Engineer: Let's start with the sequences. The target is a polyketide cyclase from Actinomycetes, possibly one domain of it: MDVNDYRFVSDWYLPADRDATFDALVDVASYPQWWPQVRSVEQYDAETATVMVRSFLPYSLRVLTTQSRKDRGAGVLEARLDGDMTGCSRWTLTATGTGCAVRYEQQVVARRALLRRLGLVARPFFRLNHAVMMRAGERGLRRYVGSD
The binder is a 67-residue minibinder, and its starting sequence is: DEEELERFLKVLSESEKQILLAFYLFRKYRRRGYSDIEAFKRAFREARRRVRRGKGQSWFELIKELI

Backbone model:
Amino acid sequence: MDVNDYRFVSDWYLPADRDATFDALVDVASYPQWWPQVRSVEQYDAETATVMVRSFLPYSLRVLTTQSRKDRGAGVLEARLDGDMTGCSRWTLTATGTGCAVRYEQQVVARRALLRRLGLVARPFFRLNHAVMMRAGERGLRRYVGSD
Amino acid sequence: DEEELERFLKVLSESEKQILLAFYLFRKYRRRGYSDIEAFKRAFREARRRVRRGKGQSWFELIKELI
């Protein structure tokens, strides 16, 4: 396994309507409004955008996202990722009795030279940086789609 | 090996130096009992502070204080 190969899984729980949550996640241009580590989004068309991400690590990641699946019935959004990370991501949304369960899955290779040069030293920091980002994302999305 | 450390540090970017300083700080905070998330946050906050507001010390001196 390449030291720069990462797999992430996060489970979020929102007291919000599943379809409203789906619409929020489809709207990538809105991410900077609720996800602090998503610093900017340049939307090129309905399916393609560049996302700029920065958290505690001393660099920004530029990632081109290309929608590969948008399935409201199944509650699935998939994208291919390219740029400072290459790979794929998937959101899976399931309605619950009290709201919506959201699973985020990401499998990527970190392409940023800084992360590659420091290898094993950077690996735990990249994982912790991701964890910080995901915790903030859940809180932000709750506010963004929920009212109370 | 102090001389080798100094030579190694000279070829690193400022971001790479920040990551290495944070690595040593992270280990210190973990030994003090902080969780991995909290140690990570503290390490990078402190590393950034030291880099931006350093006491006129070289990168070598900053790392050496932690070793």

Engineer: Where does the binder sit?

Analyst: Its helices 2 and 3 cover a largely greasy groove on the target. Target helices supply A113, L114, R117, L118, V121, F125, L128, N129, A131, V132 and R135; target loops add R54, F56, L57 and P58. No laboratory measurements stand behind any of this: the structures and the binding effects are both computational predictions.

Engineer: First mutation: F40I, on binder helix 3. May I ask you to tell me whether this mutant binds the target less or more avidly than the running best, which is the start itself?

Analyst: Far less avidly, by prediction, so the start stays. F40 lies against target F56, L57, F125, L128, N129 and V132. With I40, the model can't place the binder reliably. Isoleucine is smaller and not aromatic, so it probably fills that space less well.

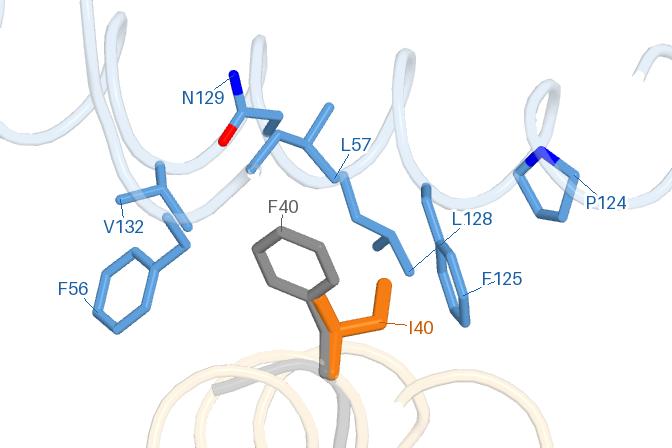
F40I laid onto the earlier pose, with F40 in gray, I40 in orange, and target residues including F56, F125 and L128 in blue. These views use one predicted model apiece and draw its polar contacts as dashes; only those that persist from model to model count as bonds in the text.

Engineer: Next, three helix 3 mutations together: I37Y, F40L and F44Y. Would you keep this mutant or drop it?

Analyst: Drop it; predicted binding suffers badly. I37 touches target L128, V132 and R135, F40 fills its six-residue site, and F44 meets F56, L57, P58 and F125. No dependable pose survives. The two tyrosines bring hydroxyls to mostly greasy surroundings, a likely cost, but the three effects can't be separated.

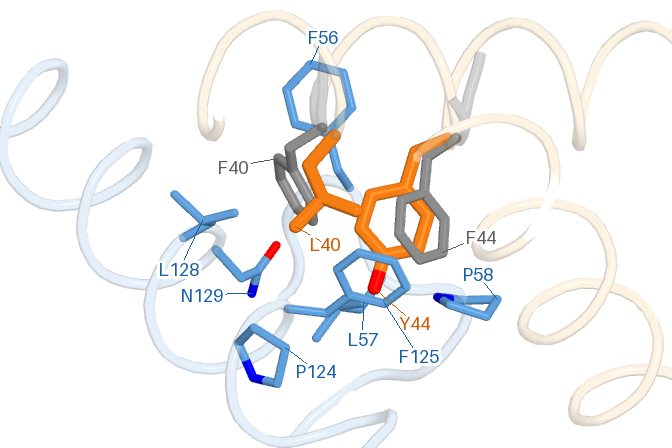
F40L and F44Y laid onto the earlier pose, near target F56, L57, P58, F125 and L128.

Engineer: Now I19T and F23H on helix 2, with R45H on helix 3. If we swap in this mutant, does the binder hold onto the target any differently?

Analyst: Yes, it is predicted to lose hold, plainly though not as drastically as the previous two. I19 sits among target P58, L114, L118 and F125; F23 covers V121 and F125; R45 lies along F56. The new contacts can't be read with confidence. Threonine and histidine are more polar than the isoleucine and phenylalanine they replace, which probably suits this greasy patch poorly.

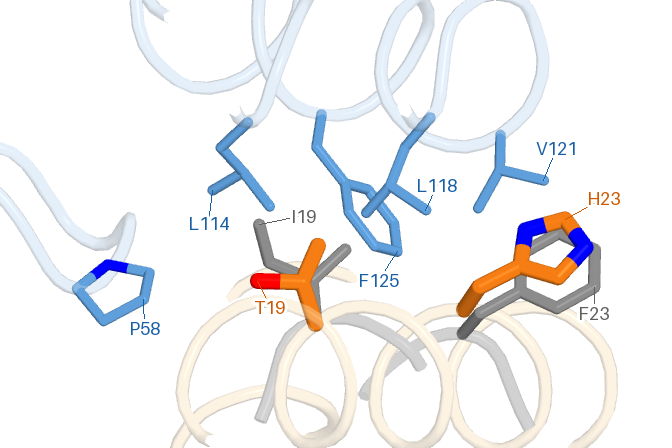
I19T and F23H beside target P58, L114, L118, V121 and F125.

Engineer: Will S15E, F40I and F44H, made together, let the binder engage the target more strongly?

Analyst: No, far less strongly, according to the model. The S15 side chain hydrogen-bonds to the backbone of target P58 and also touches L114. F40 and F44 cover the greasy surface around F56 and F125. The mutant has no reliable pose. F40I alone already gives a large predicted loss, so the shares of S15E and F44H stay unknown.

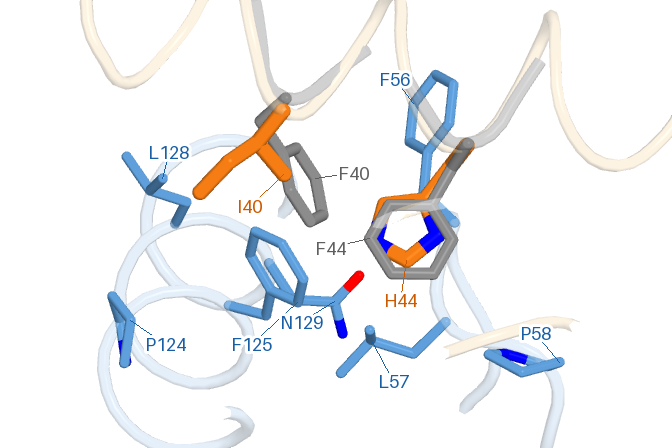
F40I and F44H laid onto the earlier pose, near target F56, L57, P58, F125 and L128.

Engineer: Rate this combination: V11P on helix 1, F26L on helix 2 and R45Q on helix 3. Helps, hurts, or neutral?

Analyst: Hurts, with a large predicted loss. V11 only grazes target R117, F26 rests on F125 and L128, and R45 lies on F56. None of the replacements can be placed with confidence. Proline tends to disturb a helix, so V11P may damage the binder's own fold, but nothing here isolates it.

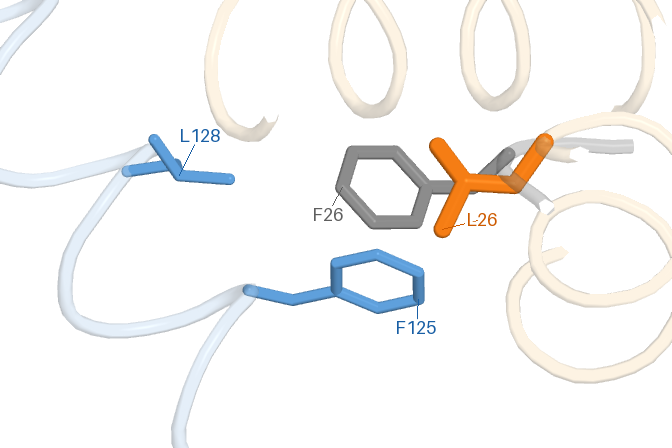
F26L laid onto the earlier pose, beside target F125 and L128.

Engineer: The next mutant carries I19T, F40Y and K41I. If it isn't too much trouble, could you let me know whether it is likely to hurt the interaction with the target?

Analyst: Yes, it likely hurts it, and severely. I19 and F40 both hold greasy parts of the groove, while K41 runs along target F56 and V132. The model loses the pose. Both I19T and F40Y add a hydroxyl where the neighbours are mainly nonpolar, a plausible cause. K41I can't be judged from this mixture.

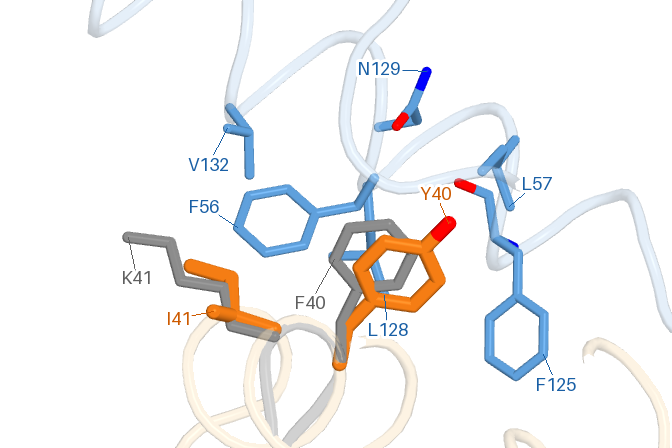
F40Y and K41I laid onto the earlier pose, near target F56, L57, F125, L128 and V132.

Engineer: Now F23L, F26L and R45Q together. May I ask you to tell me whether this mutant binds less or more avidly than the running best?

Analyst: Far less avidly, as predicted. F23 covers target V121 and F125, F26 covers F125 and L128, and R45 lies on F56; afterwards no contact can be trusted. Leucine stays greasy but gives up the aromatic ring, so greasiness alone may not be enough. The mutations remain unseparated.

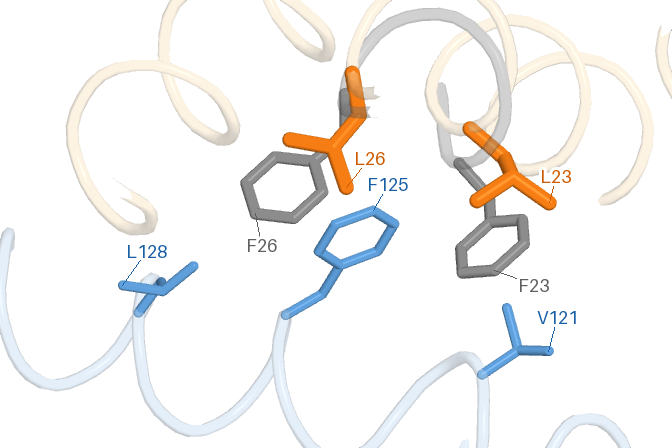
F23L and F26L laid onto the earlier pose, near target V121, F125 and L128.

Engineer: A single mutation on helix 3: F44M. Would you keep this mutant or drop it?

Analyst: Keep it; predicted binding improves, and M44 joins the running best. M44 touches the same target residues as F44 did: F56, L57, P58 and F125. Binder A22 also gains contact with F125. Methionine is greasy and flexible, which may ease the fit, but the contacts explain little of the gain.

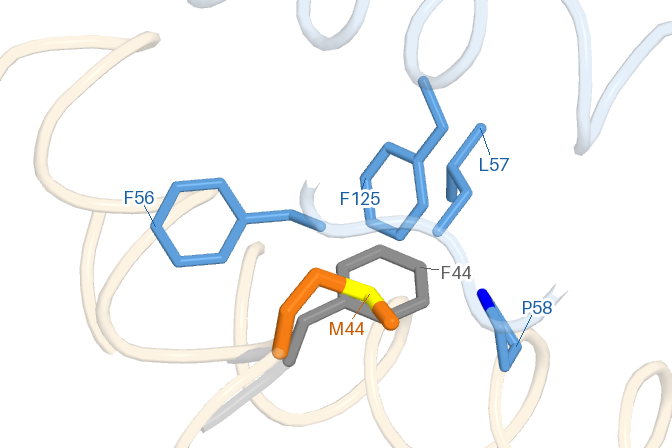
F44M beside target F56, L57, P58 and F125.

Engineer: On top of M44, take S15P and L25V on helix 2 with K41I on helix 3. If we swap in this mutant, does the binder hold onto the target any differently?

Analyst: Yes, it is predicted to hold on better, and all three mutations carry forward. P15 still touches target P58 but loses the serine's hydrogen bond. Position 25 has no steady contact either way. I41 keeps F56 and V132, where a greasy side chain plausibly suits better than a charged one. Binder F8 gains L118, and L12 gains R117 and L118, while I19, A22 and M44 each lose a contact. The credit is shared.

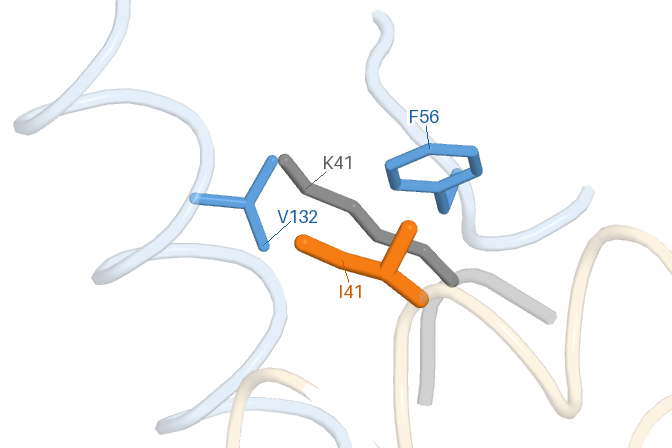
K41I beside target F56 and V132.

Engineer: Will E16K on helix 2, with E38M and F40L on helix 3, let the binder engage the target more strongly?

Analyst: No, far less strongly, by prediction. E16 forms a salt bridge and a hydrogen bond with target R117, and E38 forms a salt bridge with R135. E16K puts a positive charge near a positive arginine, and E38M removes a negative one, so lost charge pairing is a likely factor. F40L is also present, and no firm pose remains to divide the blame.

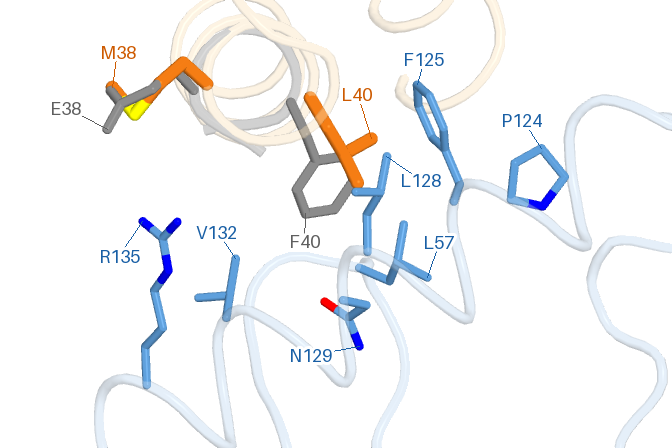
F40L and E38M laid onto the earlier pose, near target F125, L128, V132 and R135.

Engineer: Rate V11I, alone on helix 1: helps, hurts, or neutral?

Analyst: Neutral, as far as the model can tell, so V11 stays. Both side chains rest on target R117, and the binder's backbone at this position keeps its hydrogen bond to R117. Isoleucine is only slightly larger and just as greasy, which fits the lack of change.

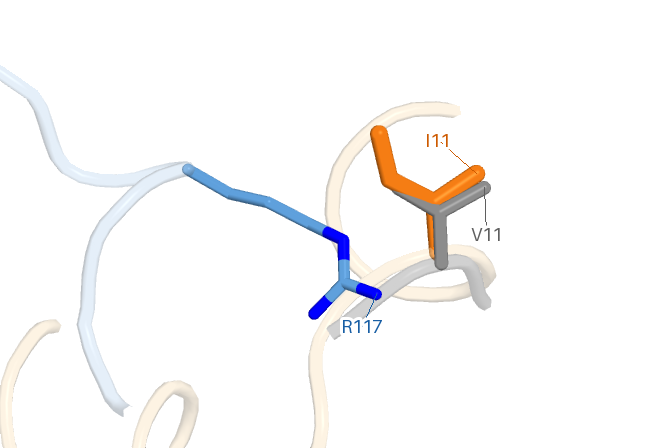
V11I beside target R117.

Engineer: Now S13L in a loop, with A22L and F26V on helix 2. If it isn't too much trouble, could you let me know whether this mutant is likely to hurt the interaction with the target?

Analyst: Yes, it likely hurts it, by a large margin. S13 only brushes target L114 and R117, and A22 only brushes F125, whereas F26 sits firmly on F125 and L128. The mutant's pose is unreliable. Valine is much smaller than phenylalanine and probably leaves space unfilled, though the larger leucines could also contribute.

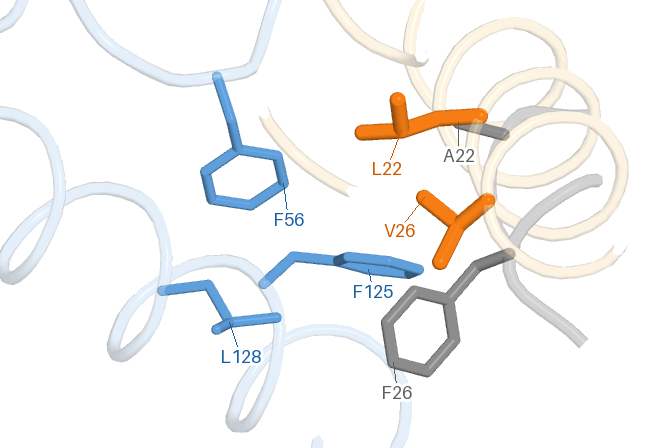
F26V and A22L beside target F56, F125 and L128.

Engineer: Next, F8M on helix 1, with E16Y and F23W on helix 2. May I ask you to tell me whether this mutant binds less or more avidly than the running best?

Analyst: Less avidly, the model predicts, and plainly so. This time the contacts are readable. M8 loses target L118. Y16 still touches L114, R117 and L118, but the salt bridge to R117 is gone, a likely cost because tyrosine carries no negative charge. W23 trades V121 for F125. Binder L12 and P15 also lose their contacts.

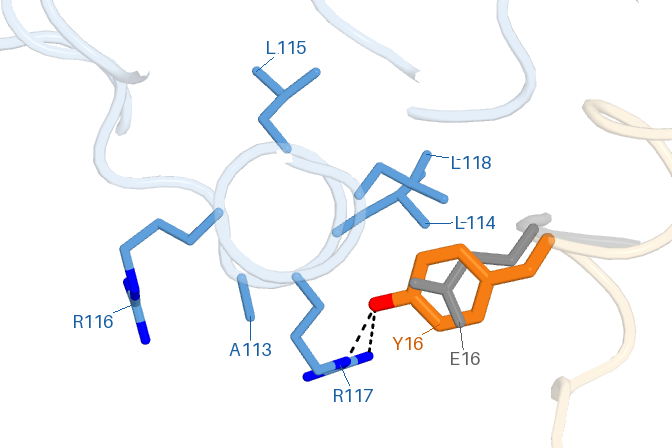
E16Y beside target L114, L115, R117 and L118.

Engineer: Take P15I and F26V on helix 2 with I37F on helix 3. Would you keep this mutant or drop it?

Analyst: Drop it; predicted binding suffers heavily. P15 touches target P58, F26 covers F125 and L128, and I37 sits by A131, V132 and R135. No settled pose follows. All three replacements are greasy, so polarity isn't the issue; altered size and shape may be, but the culprit can't be named.

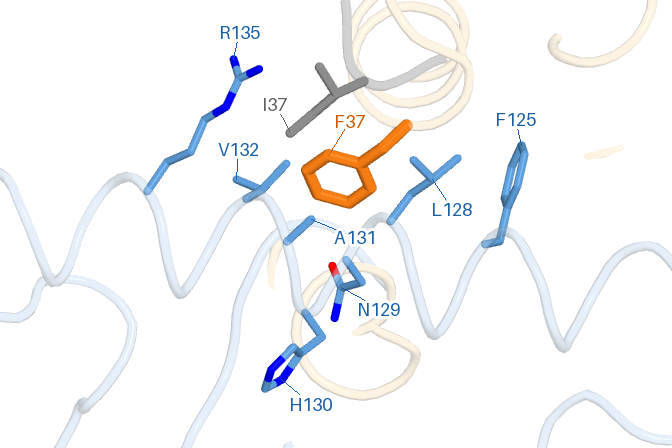
I37F laid onto the earlier pose, near target L128, A131, V132 and R135.

Engineer: Now E16D on helix 2 with F40L and I41Q on helix 3. If we swap in this mutant, does the binder hold onto the target any differently?

Analyst: Yes, it is predicted to lose hold, by a wide margin. E16 pairs with target R117, F40 fills its six-residue site, and I41 covers F56 and V132. The mutant can't be placed reliably. Aspartate keeps the negative charge but is shorter, and glutamine brings polarity to a greasy spot. Either could matter, as could F40L.

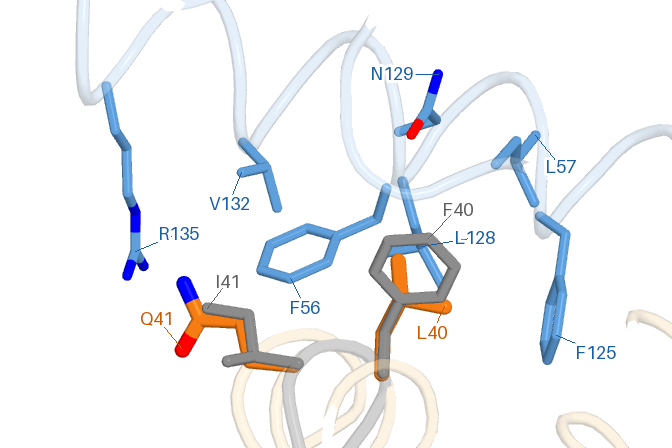
F40L and I41Q laid onto the earlier pose, near target F56, F125, L128 and V132.

Engineer: Will E4R and F8L on helix 1, with Q18L on helix 2, let the binder engage the target more strongly?

Analyst: Yes, more strongly, by prediction, and all three carry forward. L18 still touches target P58, now with a greasy side chain, which plausibly suits proline better. R4 has no steady contact, and L8 loses L118. Elsewhere, binder R45 regains F56, while E16 and I19 lose L115. R48 now sits near R54, a like-charge pairing that should not help. The gain belongs to the set.

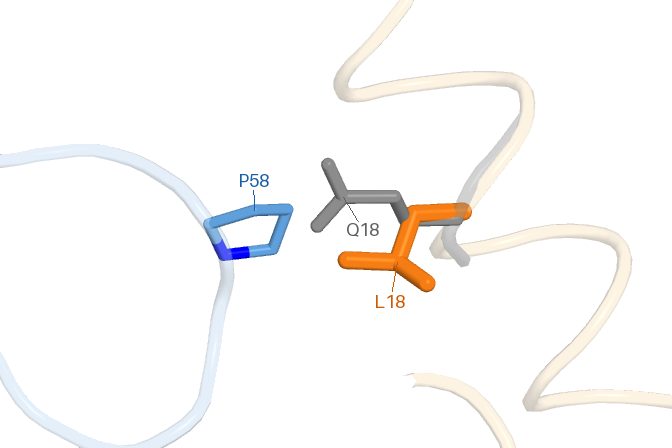
Q18L beside target P58.

Engineer: This mutant returns three positions to their starting residues: L18Q, I41K and M44F. Rate it: helps, hurts, or neutral?

Analyst: Hurts, plainly, in the model's estimate. Q18 keeps target P58, K41 keeps F56 and V132, and F44 even adds P58 to its contacts. The salt bridge from binder E38 to R135 disappears, a likely part of the loss, although R48 also moves away from R54. The result agrees with the earlier gains without separating them.

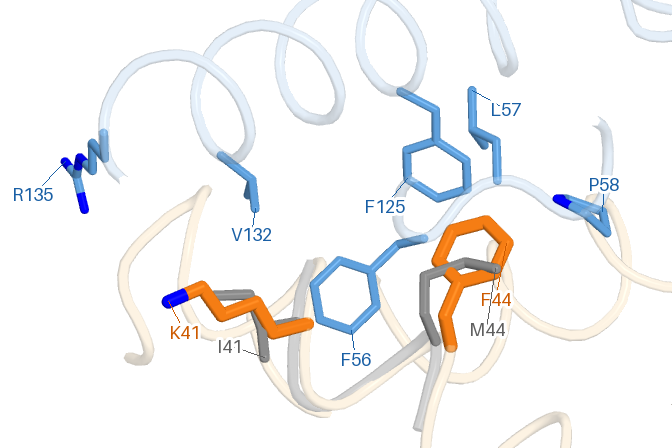
M44F and I41K beside target F56, L57, P58, F125, V132 and R135.

Engineer: Now L18I on helix 2, with F40W and R48F on helix 3. If it isn't too much trouble, could you let me know whether this mutant is likely to hurt the interaction with the target?

Analyst: Yes, it likely hurts it, and by a lot. L18 touches target P58, F40 fills its usual site, and the R48 side chain hydrogen-bonds to the backbone of F56 despite lying near R54. No pose can be trusted afterwards. Tryptophan may be too bulky for F40's site, and phenylalanine can't replace arginine's hydrogen bond, but the causes stay mixed.

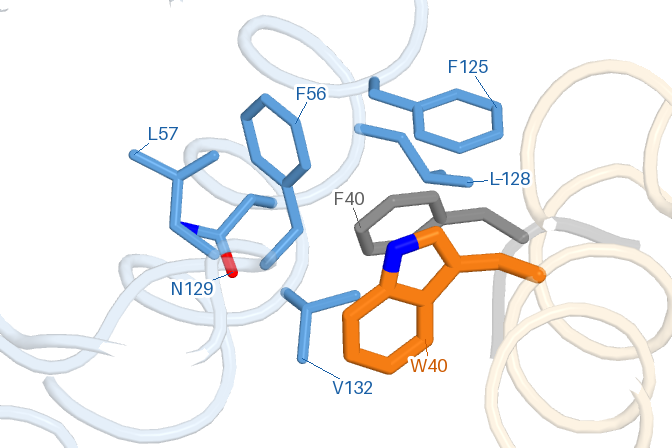
F40W beside target F56, L57, F125, L128, N129 and V132.

Engineer: So which design stands as the best overall?

Analyst: The one carrying E4R, F8L, S15P, Q18L, L25V, K41I and F44M. It is predicted to bind far better than the start, with a confident interface. Its sequence is: DEERLERLLKVLSEPEKLILLAFYVFRKYRRRGYSDIEAFIRAMREARRRVRRGKGQSWFELIKELI

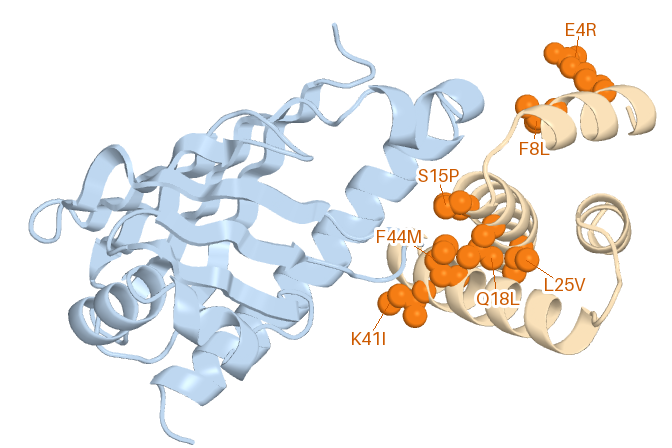
The whole final complex, with the target in pale blue, the binder in pale orange, and side chains that differ from the start as orange spheres.

Engineer: What does this target want from a binder?

Analyst: The predictions favor a greasy, well-fitted face with a few charges at its edges. F40 is the clearest anchor, against F56, L57, F125, L128, N129 and V132. Isoleucine alone costs a lot there, and every mutant with leucine, tyrosine or tryptophan also fares far worse, though always with other changes.

Engineer: And around that anchor?

Analyst: Keep phenylalanine at 23 and 26, facing V121, F125 and L128, and isoleucine at 19 and 37; no mutant changing them does better, but none tests them alone. At 44, methionine is the one gain isolated to a single mutation. Greasy side chains at 18 and 41 look favorable by P58, F56 and V132, within combinations. Proline at 15 also comes with a gain, though shared.

Engineer: Where do charges belong?

Analyst: Negative ones opposite the target's arginines: glutamate at 16 for R117 and at 38 for R135. Avoid placing positive charge there, polar groups in the greasy centre, or a resized side chain at 40. Position 11 tolerates valine or isoleucine equally. The nearness of R48 to R54 remains a possible weak point, but the one mutant replacing R48 is confounded and predicted far worse.